# A helical minibinder against a bacterial nucleotidyltransferase domain

The starting design is a 77-residue minibinder that lays its second and third helices against a bacterial nucleotidyltransferase domain-containing protein. All structures and binding effects described here come from computation, not measurement.

Target sequence: MAHGIQPGDIRYIINTLAKFPEVEKASIFGSRALGNFKKGSDIDLALHGDKVNFTTIAHVKDLLQEDSPMPYLFDVVDYTHCQSEELKNHIDQFGQTIYTK

Starting design: RLRERYEMAERALERAERSPDRPGRRKARRTFERTAEILEDLEEATRRGDPAEAERLGRRARRALEFLERLVRRLLR

Modelled complex:
């Protein structure tokens, strides 16, 4: 997969997501999924699950961005309840799944 | 202004790095390096006269710098 995230960082992300039973699946999207990322690019992370809510999103972002050894800024979105068809279509077409419950 | 804040954060990070064995030091250094790349991209977009890209990069740079400043403050406590 050509998202440019180190395998150890991917494992950290997966281990963090596993703490949230409401998260059924997670995907990398945006520039990293398209392969046109730079070193400074954010990590765009879509969470899937009927029980995913604003608190889930905020907590996952905090654990990955603030309370982790990783240097990335994260944009974490709720795919399941997202109102943007354009964003959902982008994730459907180009998203790279990194975690399934 | 972003460049000036970045340079202040750089000096603070260098001070923090003289102290041994602080959690988050490597994270702050990696974040500093990523912030530098965003600022370079912003300066290039500005030189090109690309105002939409410069505005987008400015927002990203501000977020990255706020994050870096927060990390450095934690190291200096």
């Amino acid at each position: 997969m050509a998202h440019g995230i180190q395998p150890g960082d991917i494992r950290y992300i997966i281990n963090t997501l596993a703490k949230f039973p409401e998260v059924e699946k997670a995907s990398i999207f945006g520039s990293r999924a398209l392969g046109n990322f730079k070193k400074g690019s954010d990590i765009d992370l879509a969470l899937h699950g009927d029980k995913v809510n604003f608190t889930t999103i905020a907590h996952v972002k905090d654990l990955l961005q603030e309370d982790s050894p990783m240097p990335y800024l994260f944009d974490v979105v709720d795919y399941t309840h997202c109102q943007s068809e354009e964003l959902k279509n982008h994730i459907d077409q180009f998203g790279q799944t990194i975690y399934t419950k | 202004r972003l460049r000036e804040r970045y340079e202040m954060a750089e000096r603070a990070l260098e001070r923090a790095e003289r102290s041994p064995d602080r959690p988050g030091r490597r994270k702050a250094r990696r974040t500093f390096e990523r912030t530098a790349e965003i600022l370079e991209d912003l300066e290039e977009a500005t030189r090109r006269g690309d105002p939409a890209e410069a505005e987008r990069l400015g927002r990203r740079a501000r977020r990255a710098l706020e994050f870096l400043e927060r990390l450095v403050r934690r190291l200096l406590r």

The site consists mainly of two target stretches, K38 to D42 and Q65 to L73. On binder helix 2, K27 hydrogen-bonds to the backbone of the latter, R30 pairs with target D9, and R34 reaches both stretches. On helix 3, F67 rests against target Q65 and L73, R63 forms a salt bridge with target D42, and R70 and R74 pair with target E66.

Each trial applies mutations to the binder and is compared with the reference, the best design up to that point.

## The central contacts of helices 2 and 3

Trial 1 is R63S, and in summary it is a predicted setback. Serine is too short and lacks the charge to replace the arginine's salt bridge with target D42. The variant has no reliable docked position, which suggests that this pair helps hold the starting design in place.

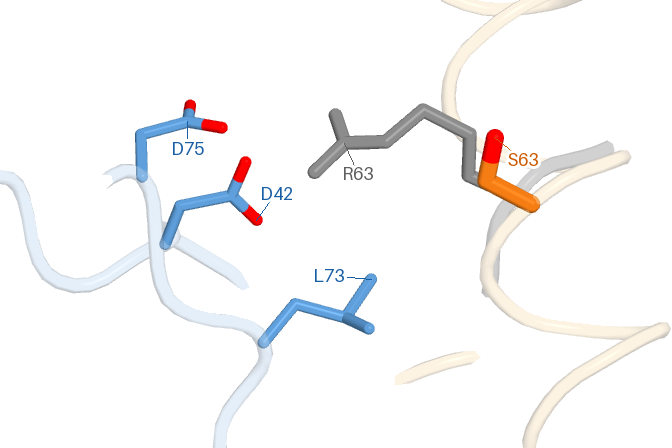
R63S overlaid on the reference pose near target D42, L73 and D75, with the old side chain gray, the new one orange and target residues blue. Dashes in these pictures mark polar contacts in a single prediction; some don't hold up in repeat predictions, and the text doesn't count them.

Trial 2 is K27E/R34H/A64L. In a couple of words, the prediction is much worse. Binder K27 normally donates hydrogen bonds to the backbone of target Q65, E66, S68 and M70, which glutamate cannot do. The mutations also replace the long reach of R34 and add bulk beside target L73. No convincing complex emerges, and their effects cannot be separated.

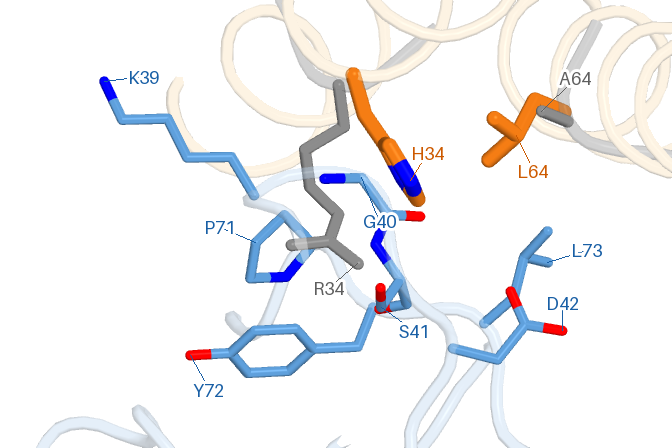
R34H and A64L overlaid on the reference pose, with target K39 to D42 and P71 to L73.

Trial 3 is K27H/R34Q/I38A, after which predicted affinity is greatly reduced. Histidine lacks lysine's reach and dependable charge, glutamine shortens position 34, and alanine trims a side chain that only grazes target G40. The binding mode becomes uncertain. Losing K27 is a plausible cause, though it is not tested alone.

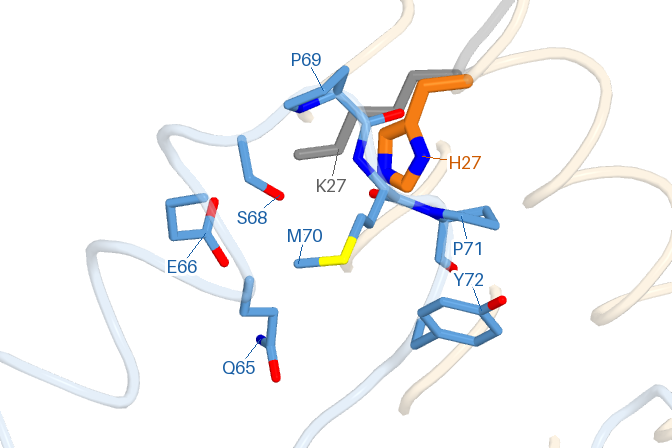
K27H overlaid on the reference pose beside target Q65, E66 and S68 to Y72.

Under R30A, trial 4, the modelled interface is neither stronger nor weaker. The salt bridge to target D9 disappears, but alanine still sits against target P71, and binder D41 gains contact with target K38. The D9 pair appears dispensable.

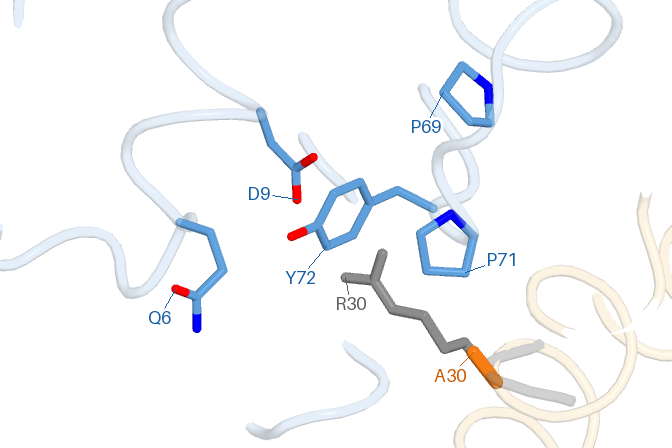
R30A with target D9, P69, P71 and Y72.

Trial 5 introduces P23E/T31V/A64N, and the predicted outcome is an improvement. Binder V31 settles against target P71, which threonine only brushed. E23 makes a light new contact with target P69, and N64 lightly touches target G40 as well as L73. A nonpolar valine should suit the proline ring, and removing a binder proline may steady helix 2, but the credit belongs to the set. This design becomes the reference.

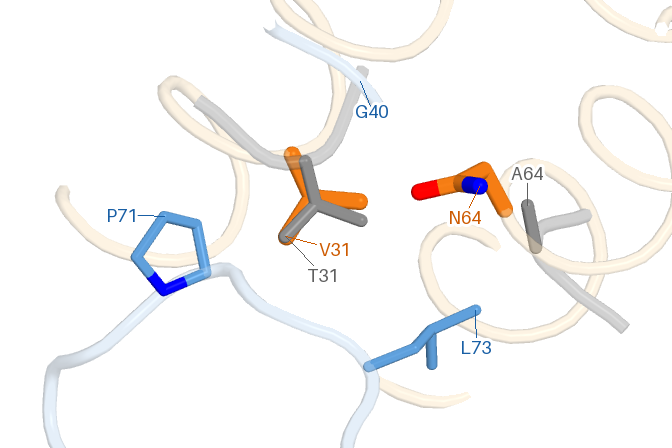
T31V and A64N with target G40, P71 and L73.

## The flanks of the site

Trial 6, E23N/K27R/E53R, amounts to a large predicted setback. In the reference, binder E53 forms a salt bridge with target K38, so arginine there would set two positive charges together. The mutations also alter the residues facing target P69 and the backbone around it. Without a dependable pose, the charge reversal is only a candidate explanation.

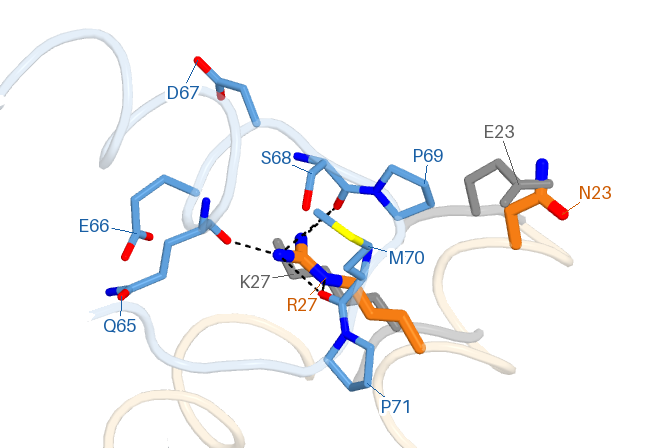
K27R and E23N beside target Q65 to P71.

Trial 7 is A36R, and the one-word prediction is neutral. Neither alanine nor arginine makes a lasting contact with the target from this position, so the added charge has no evident partner.

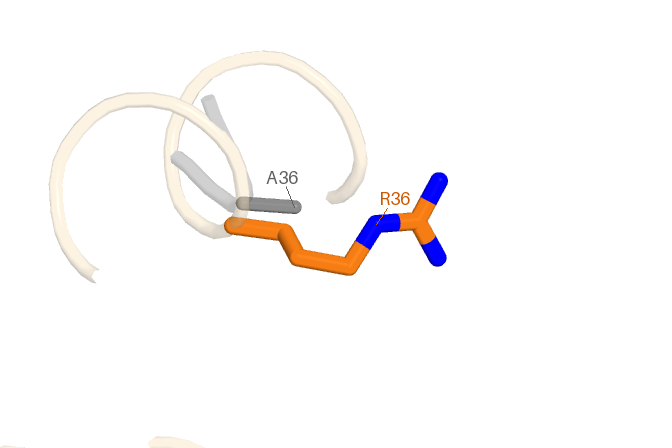
A36R, with no target residue close enough to be drawn.

Trial 8 is R30H/E53K/R60K, and computed affinity falls. Binder H30 keeps contact with target P71 but not D9, K53 loses the salt bridge to target K38, and K60 only skims target G40 and S41. Since giving up D9 cost little in trial 4, the charge reversal at 53 is a likelier cause, though K60 may contribute.

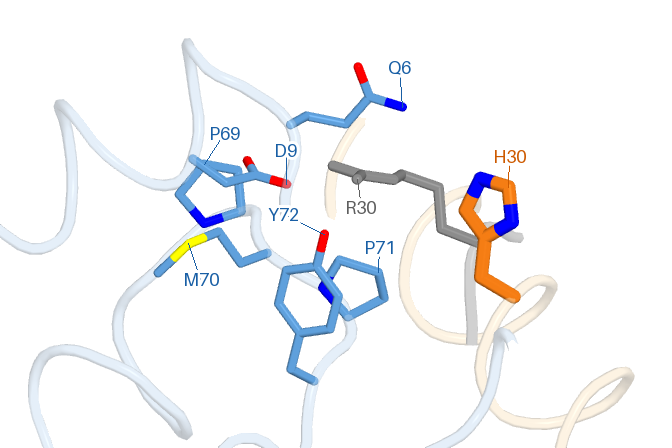
R30H with target D9 and P69 to Y72.

Under K27R/R34Q/N64L, trial 9, the interface is expected to weaken. Binder R27 hydrogen-bonds to the backbone of target Q65, E66, S68 and M70, so arginine can reach this site. Q34 trades hydrogen bonds to the backbone of target K39 to S41 for one to P71, and L64 lies against target G40 and L73. These contacts look reasonable and do not explain the decline.

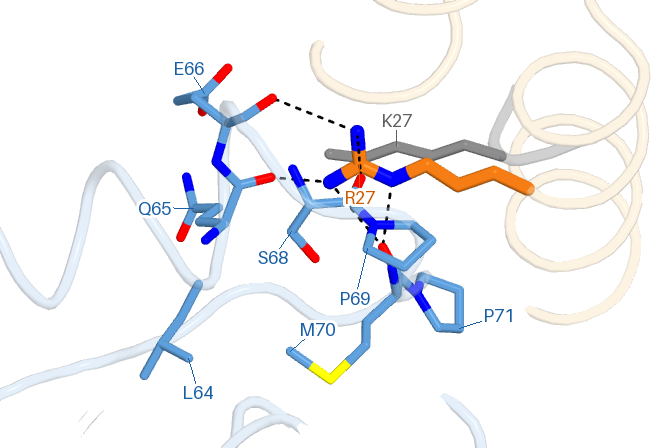
K27R beside target Q65, E66 and S68 to P71.

## Around the target's lysine loop

Trial 10 makes the mutation R60I, and binding is predicted to improve. The arginine lay against target S41, whereas isoleucine fits against target K38 and G40. Binder L57 now contacts K38 too, and E37 gains a salt bridge with target K39, although R34 loses its hydrogen bonds to target G40 and S41. A branched hydrocarbon probably suits the lysine's aliphatic stem, and it removes positive charge from beside a positive loop. R60I is carried into the reference.

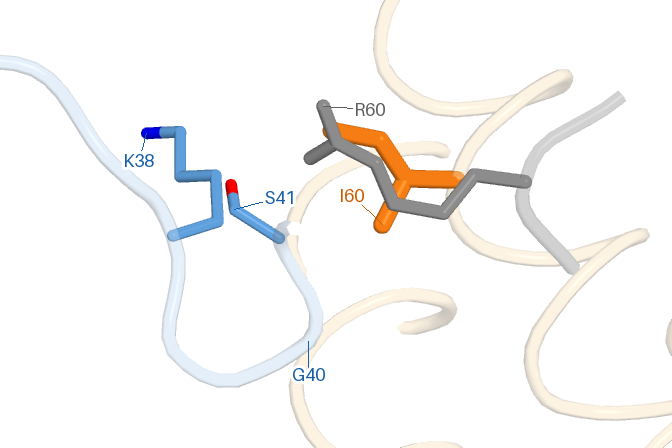
R60I with target K38, G40 and S41.

The computed verdict on trial 11, D41N, is a setback. Binder D41 only grazes target K38, and asparagine makes an equally faint contact with target K39. Elsewhere, binder E23 leaves target P69, and binder R34 and R56 lose their hydrogen bonds to the backbone of target K39 and N36. Because the side chains are nearly the same size, the result points to the negative charge, which may help position the binder beside the lysines.

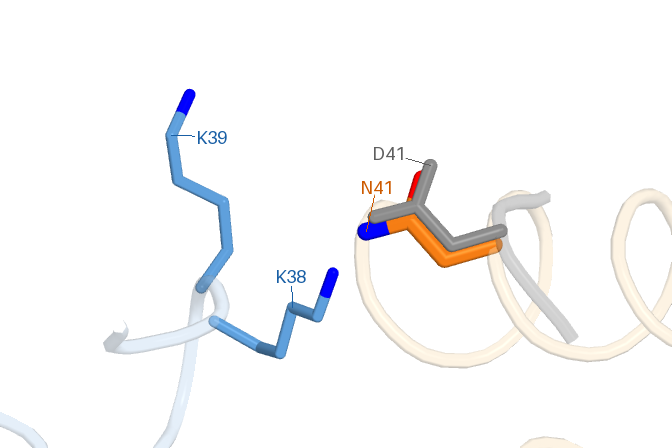
D41N with target K38 and K39.

Trial 12, R34A, is best summed up as neutral in the model. Alanine gives up the hydrogen bond to target K39 and the contacts with target P71 and Y72, and simply rests against K39. It also removes a positive charge near target R32, which may offset those losses. Meanwhile, target K38 switches its salt bridge from binder E53 to D41.

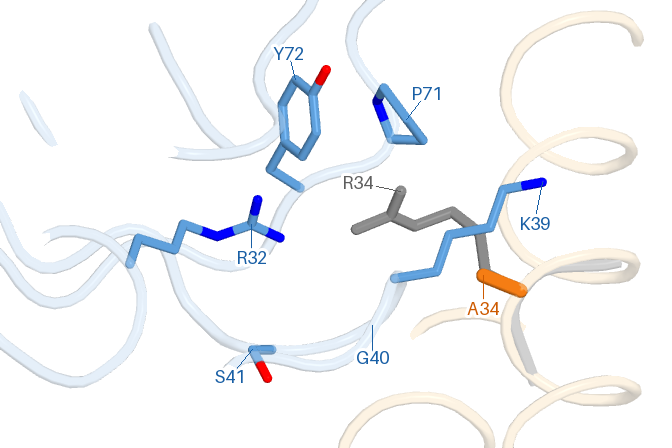
R34A with target R32, K39 to S41, P71 and Y72.

## Contacts across both target stretches

After K27T/F67H/R70F in trial 13, predicted affinity drops sharply. Threonine is too short for the backbone contacts of binder K27, histidine offers a smaller and more polar ring to target Q65 and L73, and phenylalanine cannot form a salt bridge with target E66. Any of these could explain why the complex cannot be modelled with confidence.

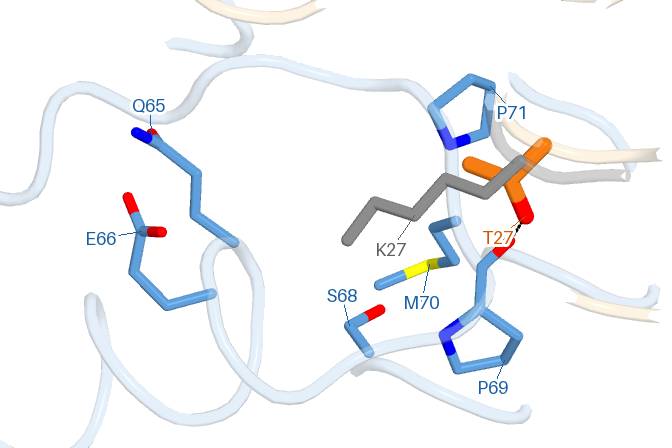
K27T beside target Q65, E66 and S68 to P71.

Under D41V, trial 14, the predicted interface becomes much weaker. Valine makes no steady contact with the target, and binder E23, R34 and R56 lose the same contacts as with D41N. Both mutations remove the negative charge, which supports a role for it. Valine's larger penalty may reflect its lack of polarity or its branching within a helix.

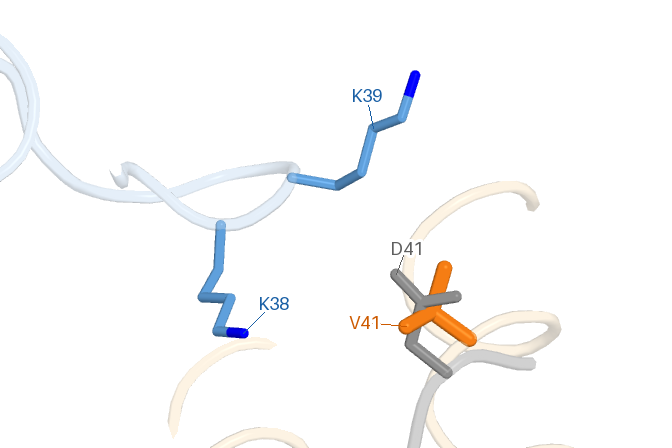
D41V with target K38 and K39.

Trial 15 brings in E23K/R30K/R56L, and the computed outcome is a steep decline. It reverses the charge beside target P69, shortens the partner of target D9, and removes the side chain that hydrogen-bonds to the backbone of target N36. No trustworthy pose remains. Position 30 tolerated alanine earlier, so suspicion falls more on the other two mutations.

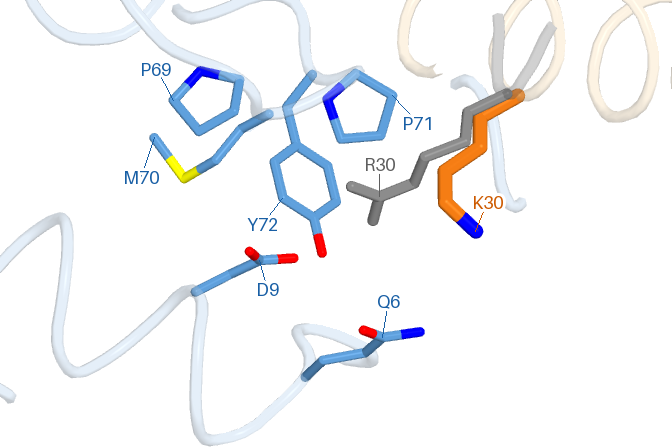
R30K overlaid on the reference pose near target D9 and P69 to Y72.

Trial 16, L57S/I60L/N64T/F67R, is a major setback by prediction. In the reference, binder L57 and I60 lie against target K38, N64 hydrogen-bonds to the backbone of target G40, and F67 covers target Q65 and L73. The mutations rework this whole face of helix 3, including placing a charge at a hydrophobic contact. The docking is too uncertain to single one out.

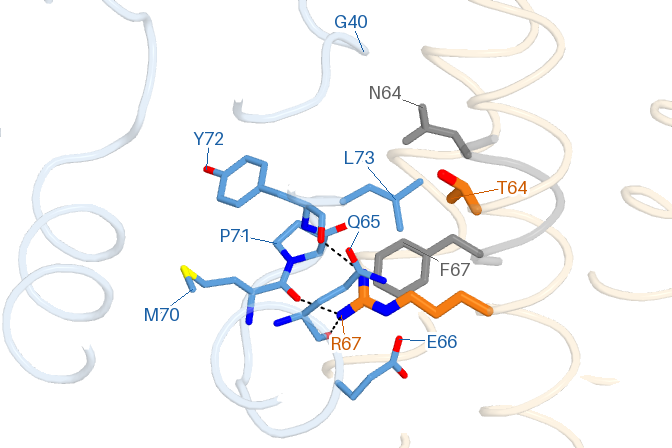
F67R and N64T with target G40, Q65, E66 and M70 to L73.

For trial 17, R1H/R30G/R56E/G58A, the word for the prediction is neutral. Binder positions 1 and 58 stay clear of the target, and G30 loses contact with target D9 and P71. E56 gives up the hydrogen bond to target N36 but lies against target K38 without the arginine's like charge. Binder R34 also shifts its hydrogen bond from target K39 to P71. Gains and losses may cancel, and neither R30 nor R56 seems essential.

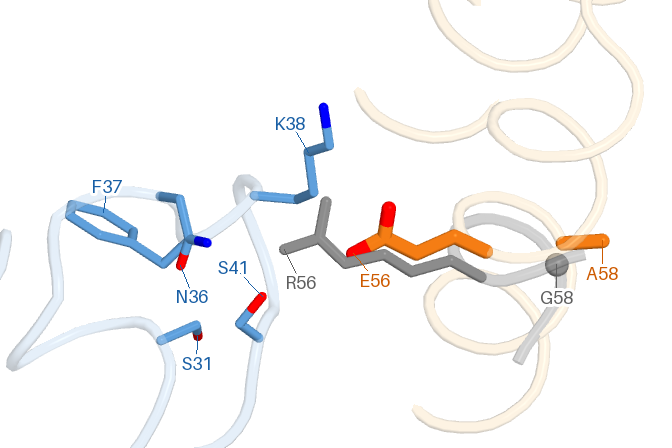
R56E and G58A with target S31, N36 to K38 and S41.

Trial 18 is R30A/R34A/L57D/R59E, and predicted affinity improves. Binder D57 turns a nonpolar contact with target K38 into a salt bridge, D41 pairs with the same lysine, and I38 moves onto it from target G40. A30 and A34 rest against target P71 and K39, while E59 stays out of contact. Each alanine was neutral alone in an earlier design, so D57 and the overall loss of positive charge are plausible contributors, though neither is isolated. All four mutations enter the reference.

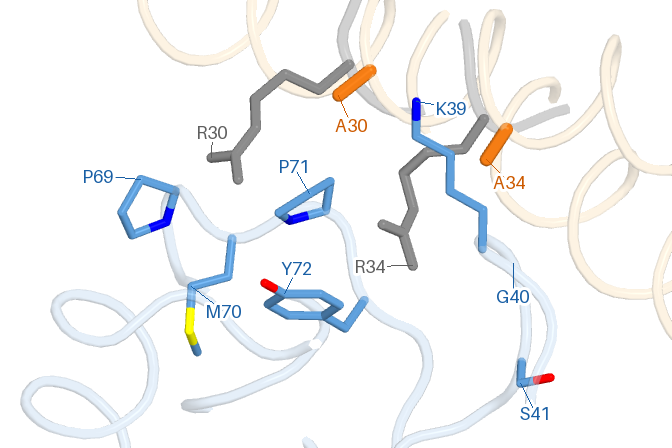
R34A and R30A with target K39 to S41 and P69 to Y72.

Under E37K/I60F/F67Y, trial 19, the interface is predicted to be far weaker. Lysine replaces the acidic partner of target K39, phenylalanine adds bulk against target K38 and G40, and tyrosine adds a hydroxyl where binder F67 meets target Q65, Y72 and L73. Repulsion and crowding are both possible, but there is no reliable structure to distinguish them.

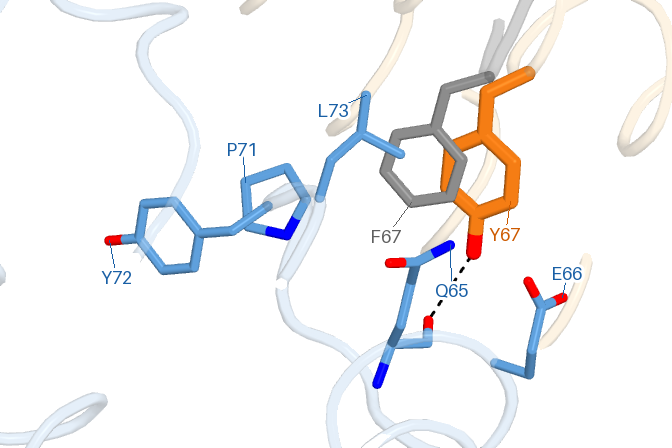
F67Y with target Q65, E66 and P71 to L73.

## The interface as a whole

The best design comes from trial 18 and carries P23E/R30A/T31V/R34A/L57D/R59E/R60I/A64N. It is predicted to bind far better than the starting design, with a confidently modelled interface.

Final design: RLRERYEMAERALERAERSPDREGRRKARAVFEATAEILEDLEEATRRGDPAEAERDGEIARRNLEFLERLVRRLLR

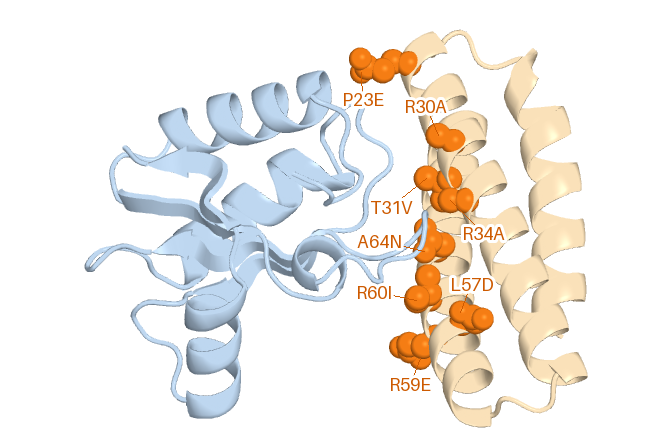
The final complex, with the target pale blue, the binder pale orange and side chains that differ from the start shown as orange spheres.

The predictions favor acidic side chains around the target's lysines, with binder D41, E53 and D57 at K38 and binder E37 at K39. Nonpolar I38 and I60 lie against target K38, and N64 hydrogen-bonds to the backbone of target G40. Positive charge is favored where it has a specific partner: binder R63 at target D42, R70 and R74 at target E66, and K27 at the backbone of target Q65, S68 and M70.

Binder V31 on target P71 and F67 on target Q65, Y72 and L73 supply further nonpolar contact, while alanine suffices at binder positions 30 and 34. The clearest things to avoid are removing the charge of D41 and shortening R63 to serine, each tested alone. Designs that replace K27 or F67, or put positive charge at 37 or 53, also fare worse in the predictions, though always in company with other mutations.